The target was a GNAT superfamily N-acetyltransferase from Nocardiopsaceae.

Target sequence: MEITTLTAGEEGRARAVLAEAMSDDPVLTWLFPDPEDRARALPYAMGHFTALAMAAGQVLTAGGDRAASLWIVRGEGDGEPAADDPGGAGAAEALAPHVERLTALDGLLRARRPAAPHLYLSVIGVLPEARGQGLGGAMLARRLSDTALPAYLEASSPRSRALYLRHGFRPHGDPVRLPDGPDVFPMLRPAP

Starting minibinder: MIIYRDQLEPKKRLKFNLKILLAFLAGGTFTHWEFNDGDDLIVFDFKSFEEAIEDIKETIEKVA

Predicted structure:
């Protein structure tokens, strides 16, 4: 199973994979209910998520760029992100209609995140044609073997919860209930 | 030149606030932000996450 850690200049590989792989994600479908809006917003959103992971963590691809995962090392009072965004008015226009749900999601997730330092799985996605081949599990195993921190994530589906349970994550409090949307399941893996 | 968030036109302030919102959604915890804008340095400096979220919401309302 080929797992690659991306370096500077390669972030477009993960952005492309995730923009496609996450198009059927329940939380992203709730954020962007219209498929055309979602297709426009996802490349932009995944680009920013990838940039943060490149700056504050690691970006992995698997199976010849058929899967990707974004990892962030979170600590209390950590330094400023190196966020340089050339995006213009187009970026604001893609996201502005969805800001109410974006801010609601942020507030709900932030209220549950651990205060202590931890490894955070921000996004994980596998292209539809590559699903069922263990790519997600391989990336989890690879990144989790390389940390001494507890790990945290918010699972967006029952299927992904089963994967995370097999990798040592356990439920972390009650589900997060999105208004008119799906439940999200905070999960924590103890430090090794 | 250093430009602080309260010196920005609402539409421009919204652009940077949306980047900050996306970073929060991606798992970021930072309350101090610097953006390059040509020869200018744009600074968003918040006392807390609550202040940052409030600024985002207010900016959206001003532009909507």
């Amino acid at each position: 199973m080929e797992i690659t850690t991306l370096t500077a200049g390669e972030e477009g590989r993960a952005r492309a994979v995730l923009a496609e792989a996450m198009s059927d994600d329940p939380v992203l479908t709730w954020l962007f209910p219209d498929p055309e809006d979602r297709a426009r917003a996802l490349p932009y959103a995944m680009g920013h998520f990838t940039a943060l992971a490149m700056a504050a963590g690691q970006v992995l691809t698997a199976g010849g760029d058929r899967a990707a995962s974004l990892w962030i090392v979170r600590g209390e009072g950590d330094g400023e992100p190196a966020a340089d965004d050339p995006g213009g008015a187009g970026a604001a226009e893609a996201l502005a209609p969805h800001v109410e749900r974006l801010t609601a999601l942020d507030g709900l997730l932030r209220a549950r995140r651990p205060a202590a330092p931890h490894l955070y799985l921000s996004v994980i996605g596998v292209l539809p044609e590559a699903r069922g081949q263990g790519l997600g599990g391989a990336m989890l195993a690879r990144r989790l073997s390389d940390t001494a921190l507890p790990a945290y994530l918010e699972a967006s589906s029952p299927r992904s919860r089963a994967l995370y349970l097999r990798h040592g994550f356990r439920p972390h409090g009650d589900p997060v209930r999105l208004p008119d949307g799906p439940d999200v399941f905070p999960m924590l893996r103890p430090a090794p | 030149m250093i430009i602080y968030r309260d010196q920005l036109e609402p539409k421009k302030r919204l652009k940077f606030n949306l980047k900050i919102l996306l970073a929060f959604l991606a798992g970021g915890t930072f309350t101090h932000w610097e953006f390059n804008d040509g020869d200018d340095l744009i600074v968003f400096d918040f006392k807390s996450f609550e202040e940052a979220i409030e600024d985002i919401k207010e900016t959206i309302e001003k532009v909507a």

All structures and binding outcomes described here were computed rather than measured.

## Step 1: E34P

With E34P in place, the binder was predicted to bind worse. Its Glu34, in the second strand, had only grazed target Ala83, yet the proline variant had no reliable pose. Proline lacks a backbone amide hydrogen and may have disturbed the strand.

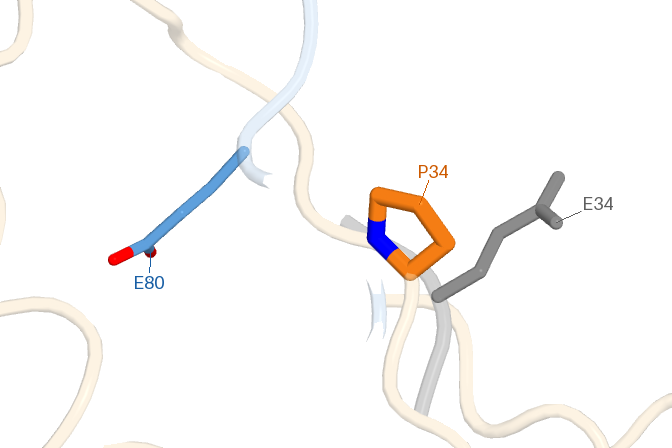
E34P near target Glu80, with the old side chain gray, the new one orange and target residues blue. Only one of the repeated predictions is pictured each time, with dashes for its possible hydrogen bonds; some don't hold up in repeat predictions, and the text doesn't count them.

## Step 2: L21S

The L21S variant's predicted affinity sank below that of the starting design. Leu21, in the binder's first helix, had rested against target Leu102, Thr103 and Asp106. The serine variant could not be placed confidently, perhaps because too little nonpolar surface remained to cover this patch.

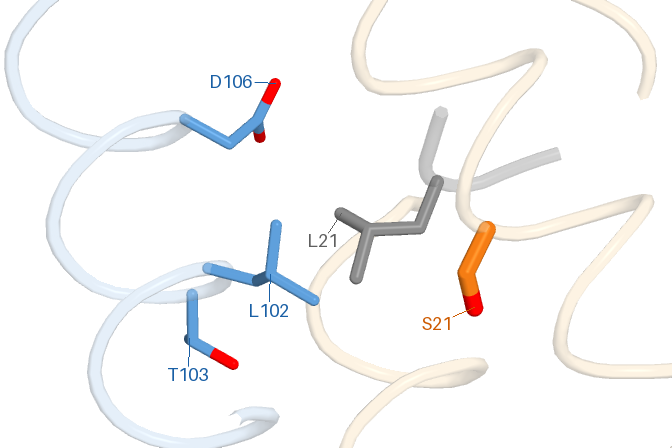
L21S beside target Leu102, Thr103 and Asp106.

## Step 3: I60A

I60A brought a possible gain in computed affinity and was carried forward. In the binder's second helix, alanine kept isoleucine's contact with target Val99, while binder Leu18 newly reached target Leu95 and binder Phe49 reached target Asp106. The smaller side chain may have let both helices settle more favorably.

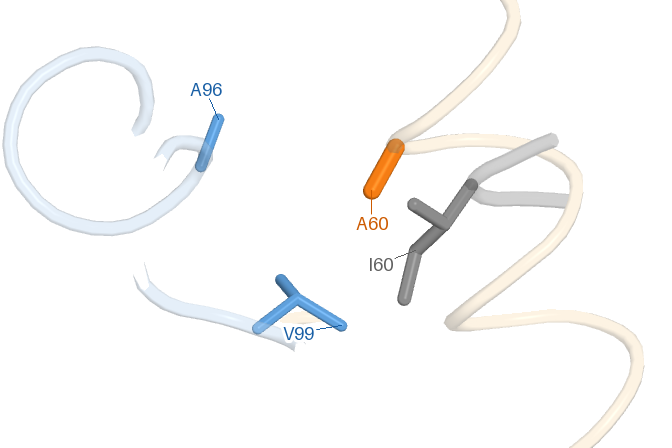
I60A with target Ala96 and Val99.

## Step 4: K57Y

The prediction for K57Y read as a probable loss in affinity. Lys57, in the binder's second helix, had leaned on target Thr103; tyrosine did likewise and added a hydrogen bond to it. The backbone of binder Ala26 also bonded to target Ser122, but binder Phe49 lost target Asp106. The new bonds apparently did not repay the loss of that contact or of lysine's charge.

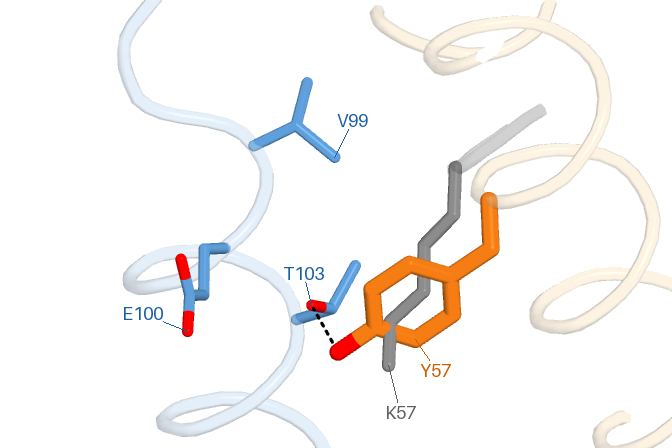
K57Y with target Val99, Glu100 and Thr103.

## Step 5: L21F

Once L21F was made, the binder was expected to bind far worse. Its Leu21 had fitted against target Leu102 and Thr103, whereas phenylalanine left no dependable pose. The rigid ring was probably too bulky to lie against this target helix.

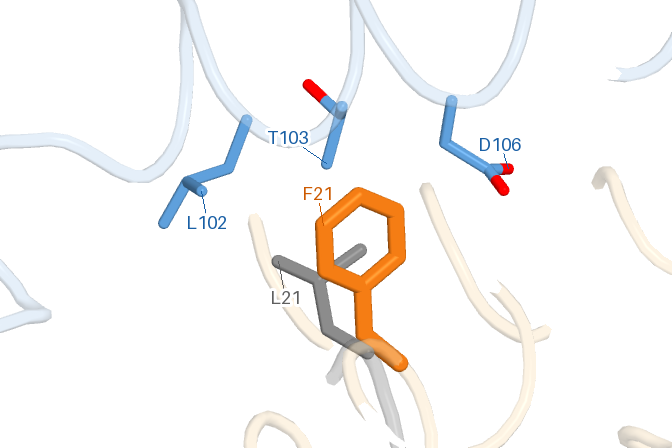
L21F laid onto the earlier design's pose, beside target Leu102, Thr103 and Asp106.

## Step 6: K57N

With K57N, the binder ranked below the best design so far in predicted binding. Where its Lys57 had packed against target Thr103, asparagine only brushed that residue and target Val99. Both replacements here removed a long, flexible, positively charged side chain, suggesting that reach or charge mattered.

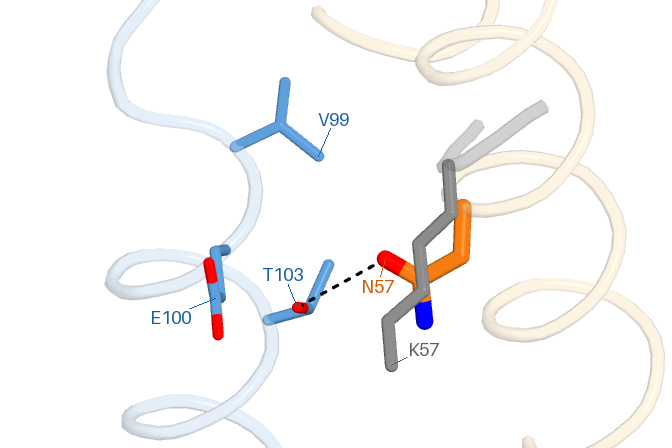
K57N with target Val99, Glu100 and Thr103.

## Step 7: L21T

With L21T in place, predicted binding was about the same, and leucine stayed. Threonine kept target Leu102, gave up target Thr103 and hydrogen-bonded to target Asp106. Among other shifts, binder Leu25 gained a backbone bond to that aspartate but lost target Leu102. New polar contacts plausibly offset lost packing, with the methyl group preserving a fit that serine could not.

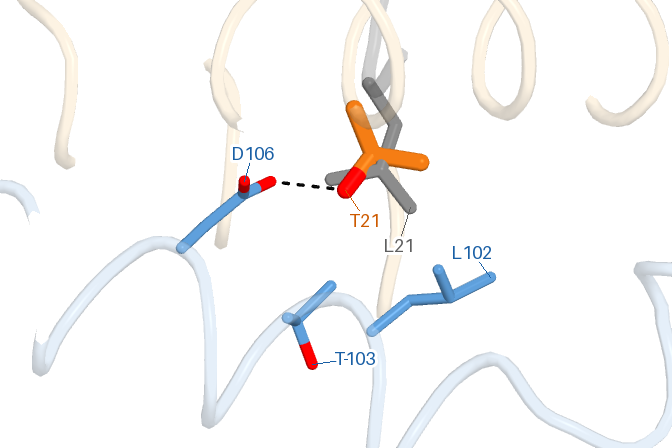
L21T beside target Leu102, Thr103 and Asp106.

## Step 8: L25W

The L25W variant's computed affinity fell far below that of the best design so far. Leu25, in the binder's first helix, had nestled among target Phe49, Leu102, Leu105 and Asp106, its backbone hydrogen-bonded to target Arg113. Tryptophan gave no reliable pose and probably overfilled this largely hydrophobic pocket.

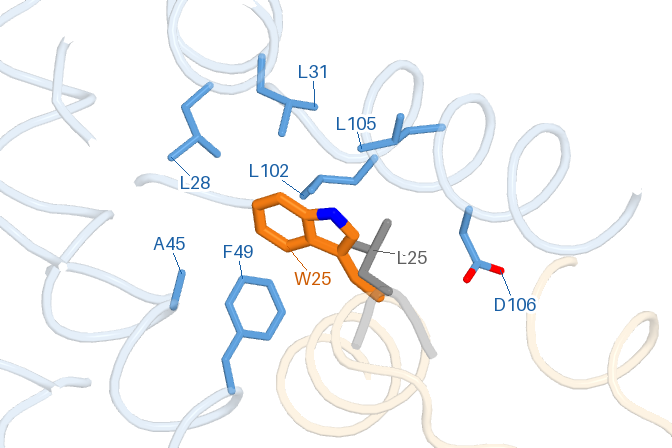
L25W among target residues including Phe49, Leu102, Leu105 and Asp106.

## Step 9: L25K

L25K registered as a possible large loss in predicted affinity. The packing of binder Leu25 against target Phe49, Leu102 and Leu105 gave way to an uncertain pose. Burying a charge among those side chains was probably costly, even with target Asp106 nearby.

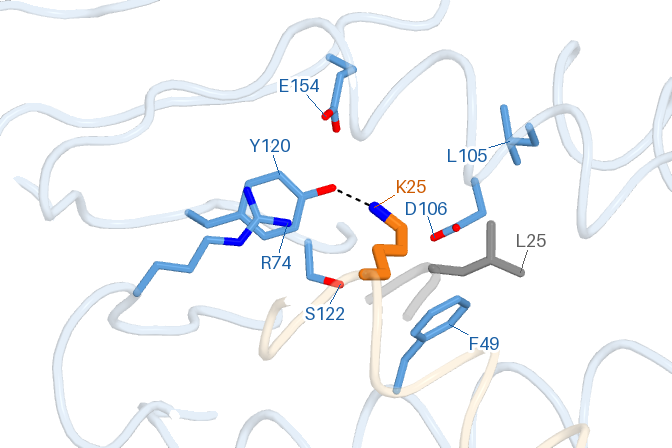
L25K among target residues including Phe49, Leu105, Asp106 and Tyr120.

## Step 10: F24Y

For F24Y, the calculations pointed to a steep loss in affinity. Phe24, in the binder's first helix, had hydrogen-bonded through its backbone to target Arg110 and Arg113, and the tyrosine variant could not be placed confidently. Tyrosine offers the same backbone, so these contacts did not explain the result.

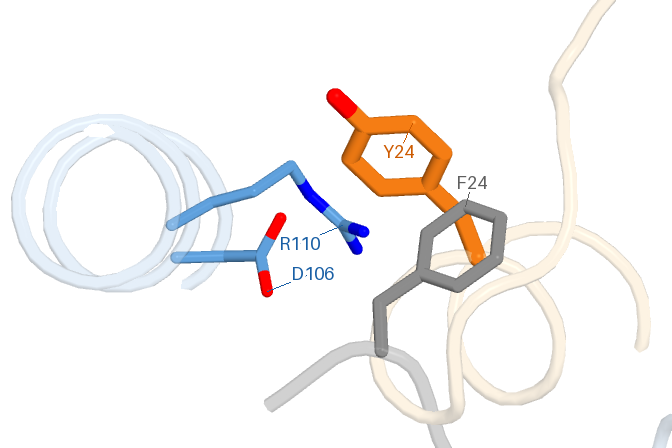
F24Y near target Asp106 and Arg110.

## Step 11: I56H

Given I56H, the binder was expected to bind far worse. Its Ile56, in the second helix, had scarcely met target Val99, yet histidine left no trustworthy pose. So light a contact explained little; the polar ring may instead have upset the binder's own packing.

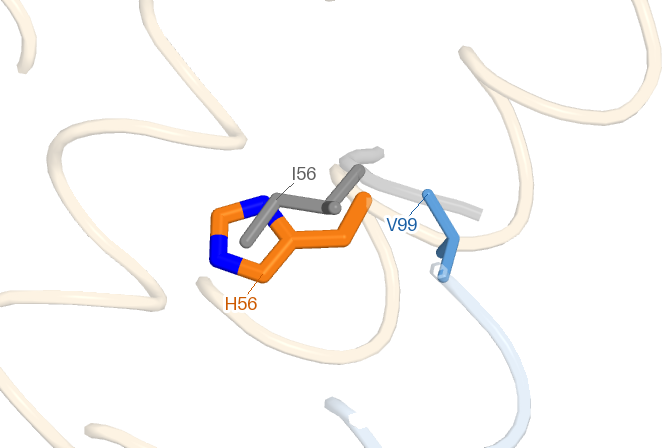
I56H near target Val99.

## Step 12: F49Y

With F49Y, the binder ranked far above the best design so far in predicted binding, and the replacement was kept alongside I60A. Phe49, in the binder's second helix, had lain against target Asp106 and Arg110. Tyrosine preserved both contacts and added a hydrogen bond to the aspartate, which also gained one with the backbone of binder Leu25. The hydroxyl seemingly gave the carboxylate a well-placed partner at no cost to ring packing.

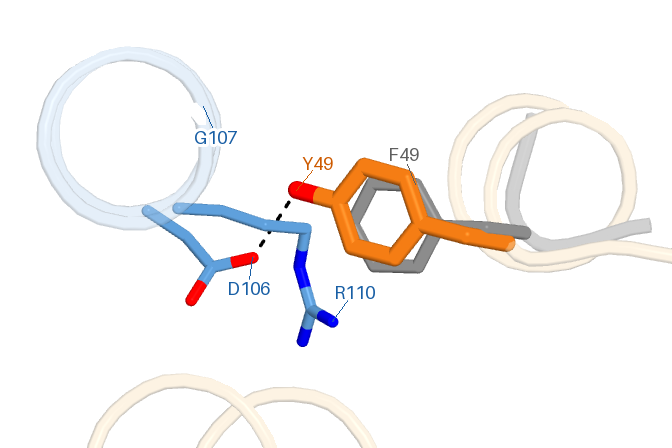
F49Y with target Asp106, Gly107 and Arg110.

## Step 13: L21I

With L21I in place, the binder was modelled to bind about equally well, and leucine was retained. Isoleucine kept the contacts with target Leu102 and Thr103 and added target Asp106. Together with threonine, it suggested that binder position 21 accepted branched side chains of moderate size.

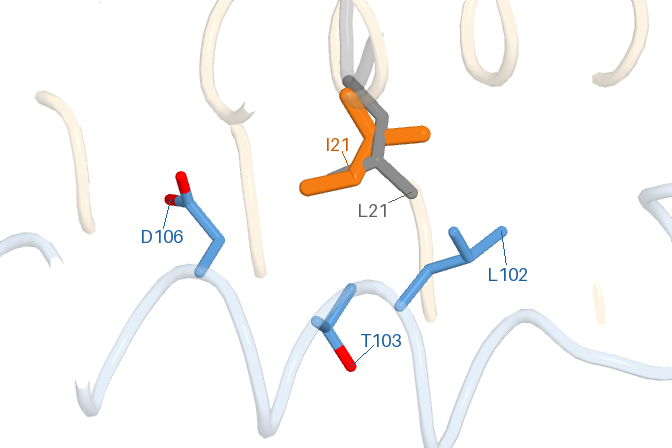
L21I beside target Leu102, Thr103 and Asp106.

## Step 14: Y49D

The Y49D variant's predicted affinity dropped far below that of the best design so far. Binder Tyr49 had bonded to target Asp106 and packed against both it and target Arg110; aspartate yielded no dependable pose. It removed the ring and probably brought two negative charges close together.

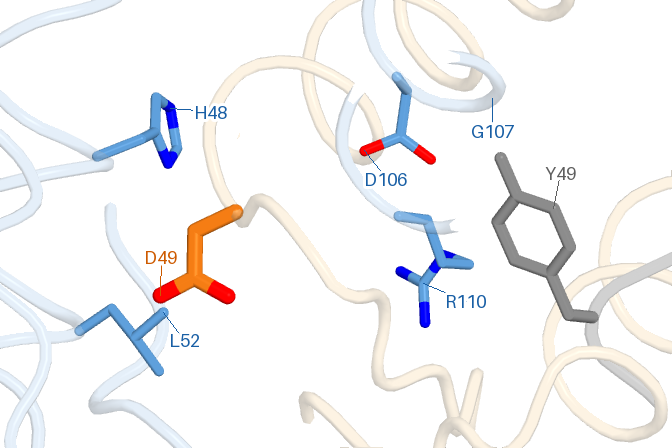
Y49D laid onto the earlier design's pose, with target residues including Asp106, Gly107 and Arg110.

## Step 15: K11Y

K11Y appeared neutral for computed affinity and was not carried forward. Lys11, in the binder's first helix, had only skimmed target Glu93, while tyrosine packed against target Ala92 and Glu93. Other contacts came and went: binder Ala26, for example, gained a backbone bond to target Arg74 but lost target Phe49. These exchanges may have cancelled out.

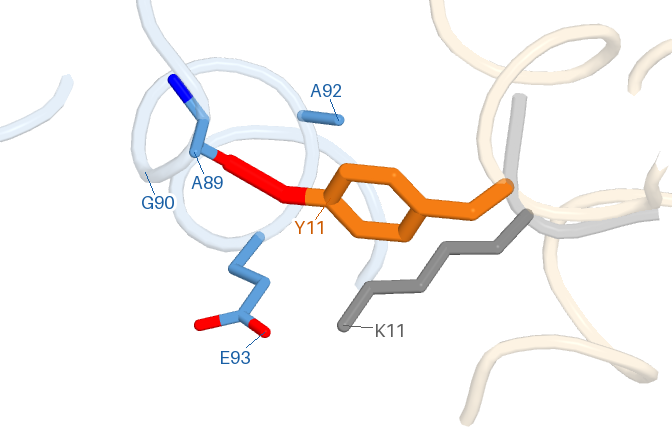
K11Y with target Ala89, Gly90, Ala92 and Glu93.

## Step 16: A60F

The prediction for A60F was a probable loss in affinity. Phenylalanine touched target Val99 as alanine had, but binder Lys19 lost target Pro86 and binder Ile53 lost target Thr103. As with the original isoleucine, bulk here seemed to compromise the fit elsewhere.

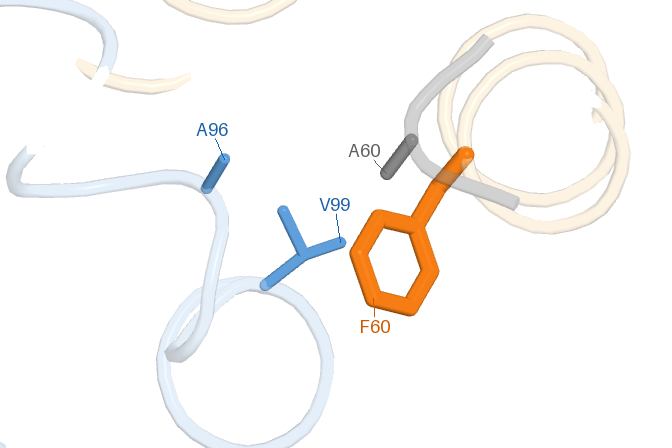
A60F with target Ala96 and Val99.

## Step 17: F30K

Once F30K was made, the binder was expected to bind better, and the replacement was kept. Phe30, in a binder loop, had rested on target Pro81. Lysine instead formed a salt bridge with target Glu80 and met target Asp78 through packing and a backbone hydrogen bond. Among other rearrangements, binder Lys19 exchanged target Pro86 for Pro81. A positive charge probably suited this acidic target loop better than an aromatic ring did.

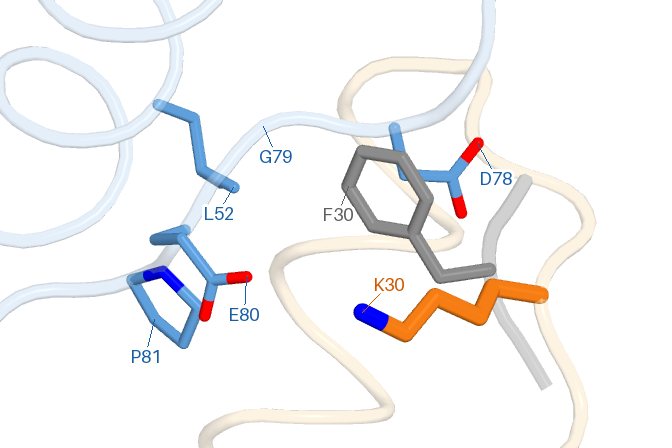
F30K with target Leu52, Asp78, Gly79, Glu80 and Pro81.

## What the predictions favored

The best design overall combined F30K/F49Y/I60A. It was predicted to bind far better than the start, with a confidently modelled interface.

Final sequence: MIIYRDQLEPKKRLKFNLKILLAFLAGGTKTHWEFNDGDDLIVFDFKSYEEAIEDIKETAEKVA

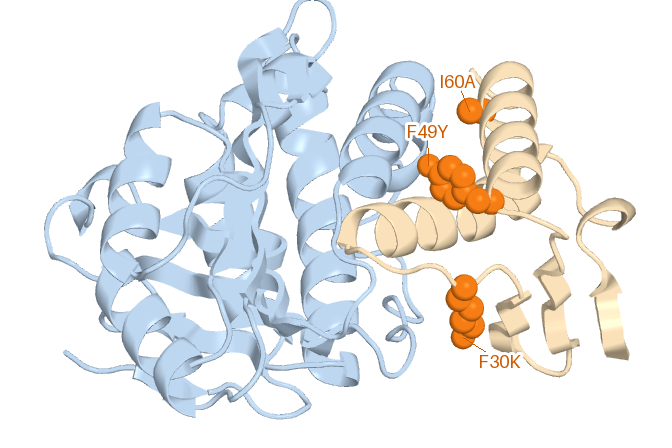
The whole final complex, with the target pale blue, the binder pale orange and the F30K/F49Y/I60A side chains as orange spheres.

The predictions favored a hydrophobic face on the binder's first helix. Its Leu18 and Leu22, never varied, both met target Tyr44, while its Leu21 and Leu25 covered the target helix from Leu102 to Asp106. Binder position 25 preferred leucine to a large ring or a charge, and position 21 accepted leucine, isoleucine or threonine but neither serine nor phenylalanine.

Around that face, the models favored polar groups matched to the target's acidic residues: binder Tyr49 hydrogen-bonded to target Asp106, binder Lys30 paired with target Glu80, and binder Lys57 formed a salt bridge with target Glu100 in the final complex. Opposite target Val99, binder position 60 did best with a small alanine.

The changes to avoid, by these predictions, were aromatic bulk at binder positions 21, 25 and 60, an acid at 49 and loss of the lysine at 57. Binder Phe24, Glu34 and Ile56 were also better retained than replaced by tyrosine, proline and histidine, respectively, even though their side chains made little contact with the target in the final model.